User: What is the target, and where does this 71-residue minibinder sit on it?

Target: MKKSAYHYVISEKRQEIKHQVTKNLDELLYSTFKYITFEMACDYEVRNRMEGQDFRRLLFNKQLELINLISEEFSLLLKTEIEVILKKYPFKD

Starting binder: NKKKRRKFFRKFMRKRFKEFKEKLKKLLEANKKNKKDDDDDDEDSFEEMEFIILLLKILAEDFRDMLKDLL

A model of the two together, with the target as the first chain:
Amino acid sequence: MKKSAYHYVISEKRQEIKHQVTKNLDELLYSTFKYITFEMACDYEVRNRMEGQDFRRLLFNKQLELINLISEEFSLLLKTEIEVILKKYPFKD
Amino acid sequence: NKKKRRKFFRKFMRKRFKEFKEKLKKLLEANKKNKKDDDDDDEDSFEEMEFIILLLKILAEDFRDMLKDLL
Repeated sequence: MKKSAYHYVISEKRQEIKHQVTKNLDELLYSTFKYITFEMACDYEVRNRMEGQDFRRLLFNKQLELINLISEEFSLLLKTEIEVILKKYPFKD
Repeated sequence: NKKKRRKFFRKFMRKRFKEFKEKLKKLLEANKKNKKDDDDDDEDSFEEMEFIILLLKILAEDFRDMLKDLL
């Protein structure tokens, strides 16, 4: 009946939402610490800027150092994201 | 000894992160079981998510403070 199919579809949506919340915890944690370490790395880079060098070299290296102290898995994820960025926008020094 | 302090600090930080992640995971699983017993409480789910996000912000600030000593 239409009502039975509707309740079944709603039940499947709730199960998928619960799965996404569990899966999203890792995503929430990664996004949070990526943001924190990025802000800290930016502050470090501005204070330690090296003339004649692409500023992203110091920035990315420091961010990777900081996030590695938290999680090796997050460090690998960030490294992959940085590699994608550099393929599209290579260092300019 | 500086190398030994860095390895200990990293091990300490990763242990705290793992413990916090497990606590959050257990809270999410416990909330899921309680919700099945209550019929019309979708708004309680949003309040629990806001609480989890607040705890995440507090943890993130604690880690930022600990990391400041390295810079």

Model: It is an Imm63 family immunity protein from Clostridium. The binder's two helices lie against a helical site running roughly from target Ile17 to Tyr44 and from Lys62 to Phe74, largely hydrophobic but with charged and polar residues mixed in. All structures and binding effects here are computed, not measured.

User: Each round is compared with the incumbent, the best design so far. Binder Phe63, in the second helix, packs against target Phe33. Which way does F63I shift affinity?

Model: Downward; predicted affinity drops, and no reliable bound arrangement emerges. A shorter, branched isoleucine probably cannot replace the broad contact between aromatic rings. The starting design remains the incumbent.

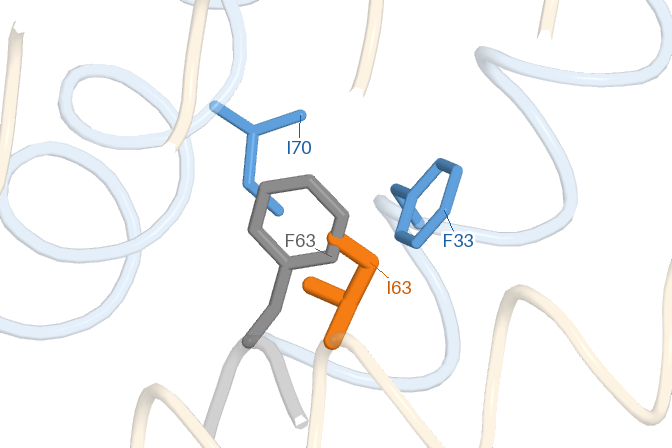
F63I beside target Phe33 and Ile70, with the old side chain gray, the new one orange and target residues blue. Dashes in these pictures mark polar contacts in a single prediction; the discussion ignores those that don't recur across predictions.

User: Binder Arg14, in the first helix, hydrogen-bonds to target Asn68, including its backbone, while binder Phe63 meets target Phe33. Suppose R14E and F63R are introduced together. What happens?

Model: Binding is predicted to weaken, so both are dropped. The complex cannot be modelled with confidence. Glutamate cannot donate arginine's hydrogen bonds, and a charge at 63 would face a hydrophobic surface; either could be responsible.

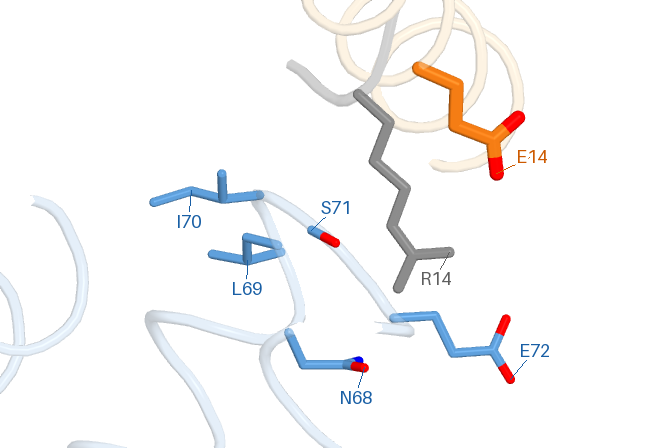
R14E near target Asn68 through Glu72, with the variant laid onto the earlier design's pose.

User: Binder Leu28, in the first helix, rests on target Val21 and Leu25; binder Asp42, in the second, has no steady contact. Tell me what L28K with D42W does to affinity.

Model: The pair lowers it in the prediction and is discarded. No dependable pose remains to inspect. Lysine may suit that nonpolar patch poorly, but its effect cannot be separated from the tryptophan's.

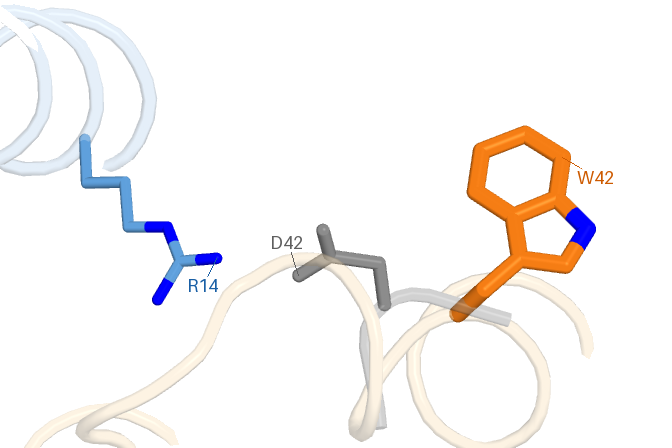
D42W near target Arg14, with the variant laid onto the earlier design's pose.

User: Binder Arg6, early in the first helix, makes no lasting target contact. Can I order R6Y without expecting to lose binding?

Model: Yes, predicted binding improves, and R6Y enters the incumbent. Tyr6 packs against target Leu69, which binder Arg10 also touches. The ring probably extends the interface by covering more of that leucine.

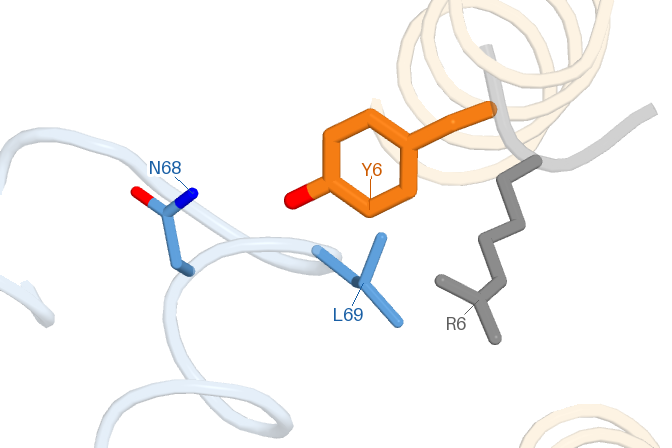
R6Y beside target Asn68 and Leu69.

User: Binder Lys68, late in the second helix, only grazes target Met40. Describe the change in predicted affinity from K68Q.

Model: It rises, and the swap is kept. Gln68 settles against target Met40, and binder Leu67 gains contact with target Ile70. An uncharged side chain may lie more comfortably on methionine, helping this end of the helix seat.

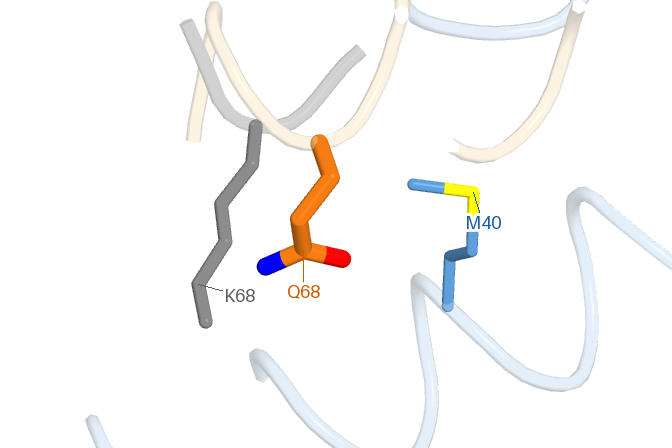
K68Q beside target Met40.

User: In the binder's first helix, Lys25 brushes target Leu25, and Lys32 has no steady partner in the incumbent. Is binding lost with K25Q and K32E?

Model: No, the prediction is a gain, and both carry forward. Gln25 hydrogen-bonds to target Thr22 and packs against Thr22 and Leu25. Glu32 just skims target Val21, while binder Phe20 loses contact with target Phe33. The new hydrogen bond is a plausible reason, though neither swap is tested alone.

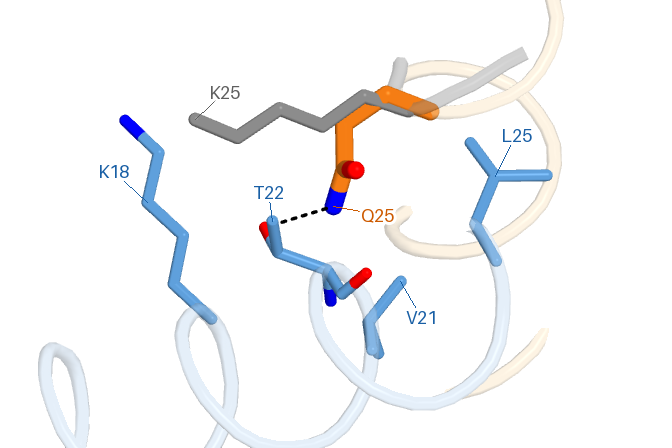
K25Q near target Lys18, Val21, Thr22 and Leu25, with the old binder laid onto the new pose.

User: Binder Leu28 still covers target Val21 and Leu25. Predict the direction in which L28H moves affinity.

Model: Downward; affinity is expected to drop, so leucine stays. His28 keeps target Val21 but loses Leu25. Along the binder's second helix, Leu56 and Ala60 gain contacts while Arg64 and Leu67 shed some. This patch seems to prefer a nonpolar side chain, which also fits the earlier result involving lysine.

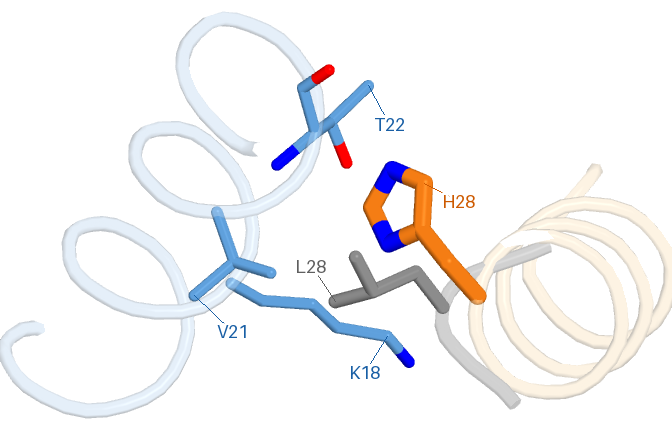
L28H near target Lys18, Val21 and Thr22, with the old binder laid onto the new pose.

User: Binder Phe9, in the first helix, leans on target Leu69. Binder Arg14 bonds to target Asn68 and packs against Ile70 and Glu72. Suppose F9L and R14L go in. What happens to binding?

Model: It weakens sharply in the prediction, and the incumbent stands. The variant has no trustworthy pose. Leucine's side chain cannot hydrogen-bond to target Asn68, a possible cause, but the smaller residue at 9 may also contribute.

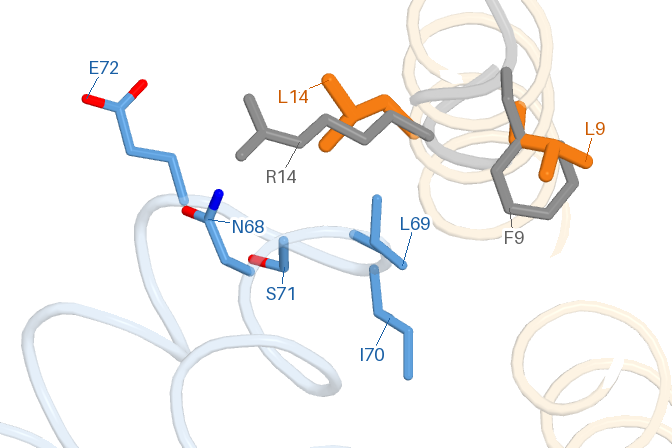
R14L and F9L near target Asn68 through Glu72, with the variant laid onto the earlier design's pose.

User: Binder Leu71, the chain's final residue, touches target Met40, Lys62 and Leu66. Tell me what L71E does to affinity.

Model: It lowers predicted affinity and is not kept. Glu71 forms a salt bridge with target Lys62 but gives up the packing on Met40 and Leu66. An ion pair at a chain end, competing with water, probably does not repay the lost hydrophobic contact.

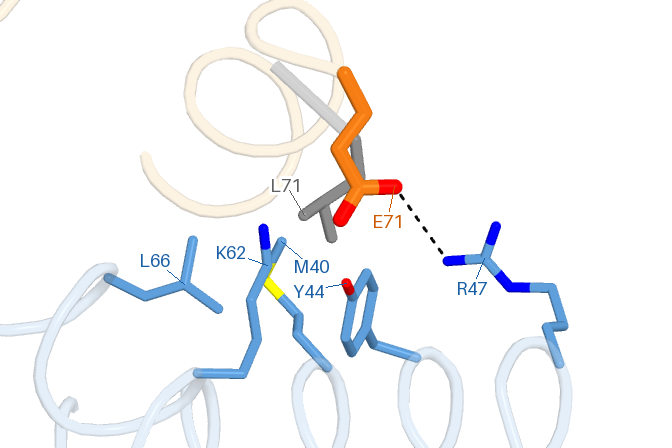
L71E among target Met40, Tyr44, Arg47, Lys62 and Leu66.

User: Binder Arg10 lies on target Leu69, and binder Arg14 engages target Asn68, Ile70 and Glu72. Can I order R10G with R14K and expect to retain binding?

Model: No, predicted binding falls steeply, and both arginines stay. No convincing complex is modelled. Glycine removes the side chain covering Leu69 and tends to destabilize helices, while lysine keeps the charge but changes the hydrogen-bonding geometry. Their shares of the loss are unknown.

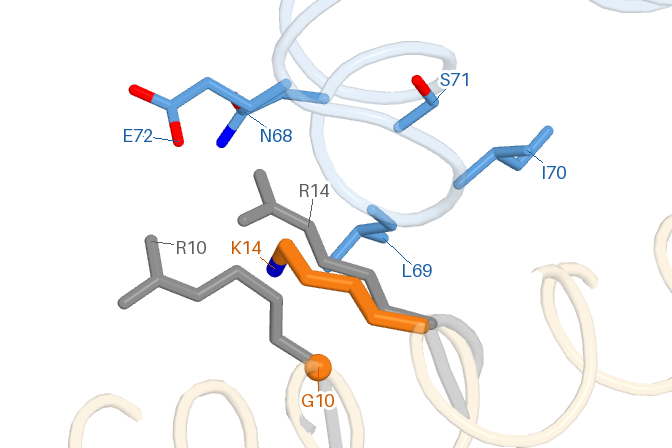
R14K and R10G near target Asn68 through Glu72, with the variant laid onto the earlier design's pose.

User: Binder Leu67, in the second helix, nestles among target Met40, Leu66, Leu69 and Ile70. How does predicted affinity change with L67W?

Model: It holds about steady, so the incumbent keeps leucine. Trp67 retains those partners except Ile70. Binder Tyr6, Met13 and Leu56 gain contacts, but binder Gln68 and Leu71 lose target Met40, and Leu71 also leaves Lys62. The larger ring appears to fit by trading some contacts for others.

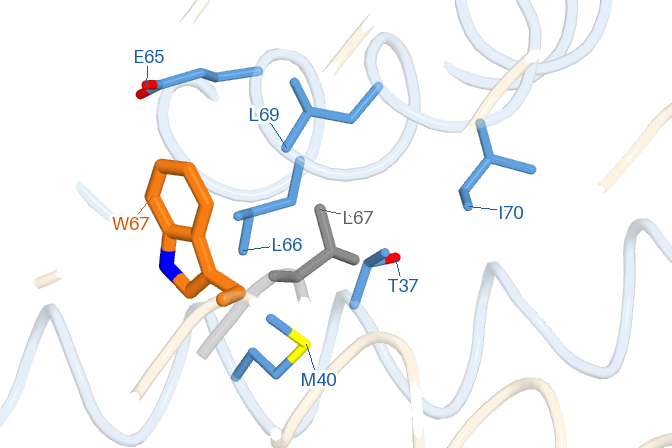
L67W among target Thr37, Met40, Glu65, Leu66, Leu69 and Ile70.

User: Binder Phe9 contacts target Leu69, and binder Leu56, in the second helix, contacts target Leu28. Is binding lost with F9M and L56V?

Model: No, it is predicted to strengthen, and both join the incumbent. Met9 has no steady target contact, but Val56 packs against target Leu28, Leu29 and Thr32. Binder Met13 picks up target Leu69 and binder Ala60 meets target Phe33, while binder Leu67 loses target Ile70 and binder Leu71 loses target Met40. Compact valine may let the helix sit closer, though the credit belongs to the pair. Evidently phenylalanine is not essential at 9.

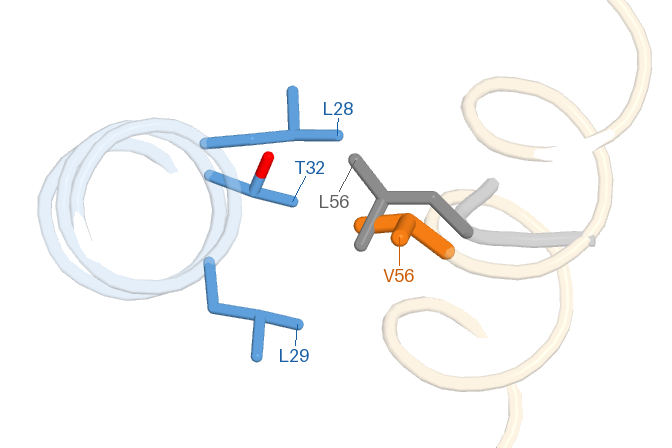
L56V against target Leu28, Leu29 and Thr32.

User: Binder Arg64, in the second helix, lies across target Ile36 and Met40 and forms a salt bridge with Glu39. Which way does R64K shift affinity?

Model: Neither way; predicted affinity is about the same, and arginine stays. Lys64 preserves the packing and the salt bridge, suggesting that a long stem with a positive tip is enough. Elsewhere, binder Lys36 comes near the like-charged target Arg14.

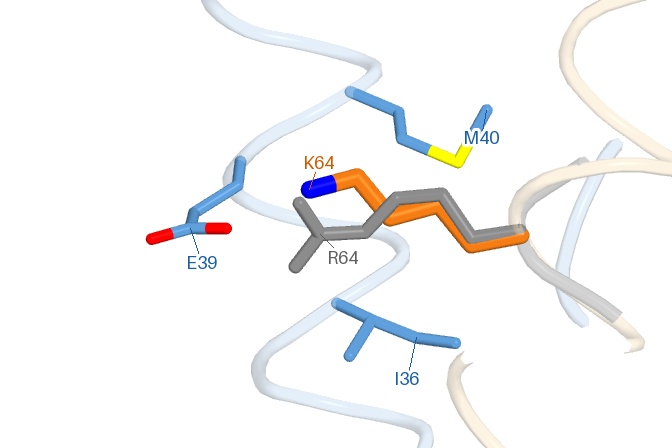
R64K beside target Ile36, Glu39 and Met40.

User: Binder Asp40 is in the loop between the helices, with no stable target contact. Suppose D40E is introduced. What happens?

Model: Little change is predicted, so it is not adopted. Glu40 finds no partner either, although binder Gln25 gains packing on target Thr22. Exchanging similar acids away from the interface probably matters little.

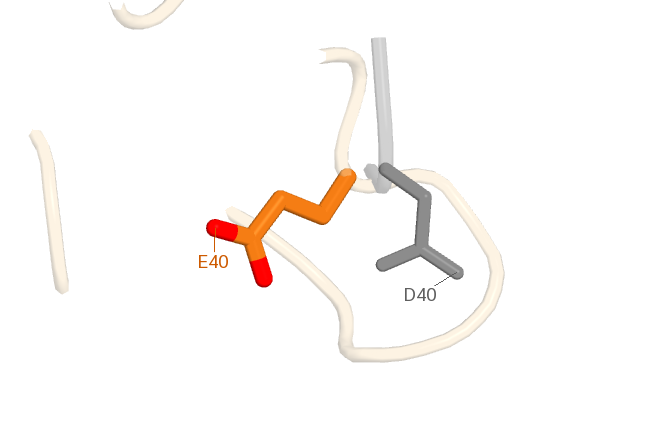
D40E, with no target residue close enough to be drawn.

User: Binder Arg14 still hydrogen-bonds to target Asn68 and touches Ile70 and Glu72. Tell me what R14Q alone does to affinity.

Model: It leaves predicted affinity roughly unchanged, and the incumbent keeps arginine. Gln14 retains the bond to the backbone of target Asn68 and the contact with Ile70. Binder Arg10 gains a salt bridge with target Glu72, and binder Glu32 reaches target Ile17. Positive charge at 14 therefore seems dispensable, while a well-placed hydrogen-bond donor may matter. The glutamate, leucine and lysine variants each carried another swap, so they cannot settle this.

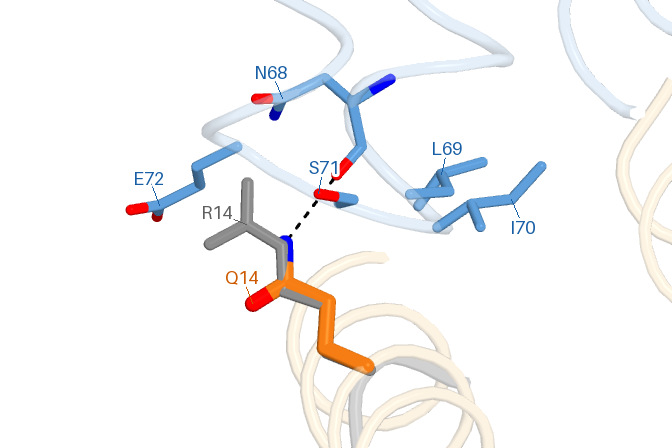
R14Q beside target Asn68 through Glu72.

User: Binder Lys2, at the start of the first helix, has no regular target contact. Can I order K2A and expect to keep binding?

Model: Yes, predicted binding holds steady, which leaves the incumbent in place. Ala2 also stays clear of the target, so there is probably little to gain or lose here.

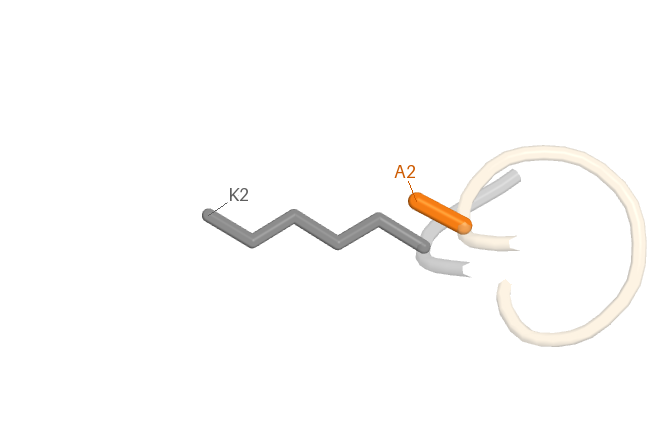
K2A, with no target residue close enough to be drawn.

User: Which design comes out best, and what does this target want?

Model: The best carries R6Y, F9M, K25Q, K32E, L56V and K68Q. It is predicted to bind far better than the start, with a confidently modelled interface.

Final binder: NKKKRYKFMRKFMRKRFKEFKEKLQKLLEANEKNKKDDDDDDEDSFEEMEFIILLVKILAEDFRDMLQDLL

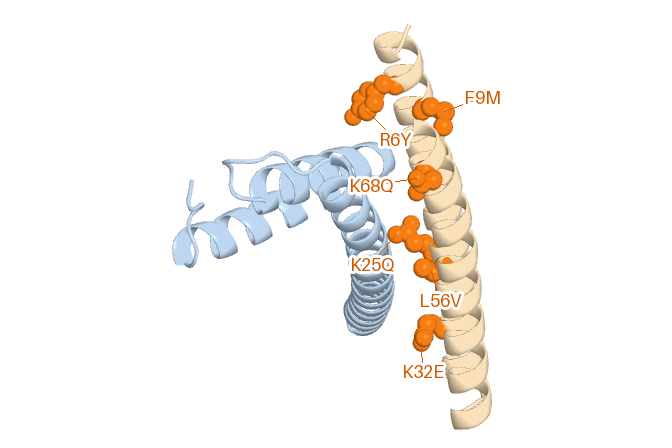
The whole final complex, with the target pale blue, the binder pale orange and side chains that differ from the start as orange spheres.

The predictions favor a hydrophobic center, with binder Phe17, Leu59, Ala60 and Phe63 gathered on target Phe33. Of these only 63 is varied, and it appears to need its ring. Binder Leu24 and Leu28 cover target Leu25, and compact Val56 suits target Leu28, Leu29 and Thr32. Target Leu69 takes packing from binder Tyr6, Arg10, Met13 and Leu67, with leucine or tryptophan serving at 67.

Around that center, they favor arginine or glutamine at binder 14 for the backbone of target Asn68, and arginine or lysine at binder 64 for target Glu39. Neutral binder Gln25 and Gln68 suit target Thr22 and Met40, respectively. The untested binder Lys21 pairs with target Asp26.

On the binder, the predictions argue against a polar residue at 28, trading Leu71's packing for a salt bridge, and changing Arg10 and Arg14 together to glycine and lysine. The swaps at 2 and 40, away from the interface, offer no predicted gain.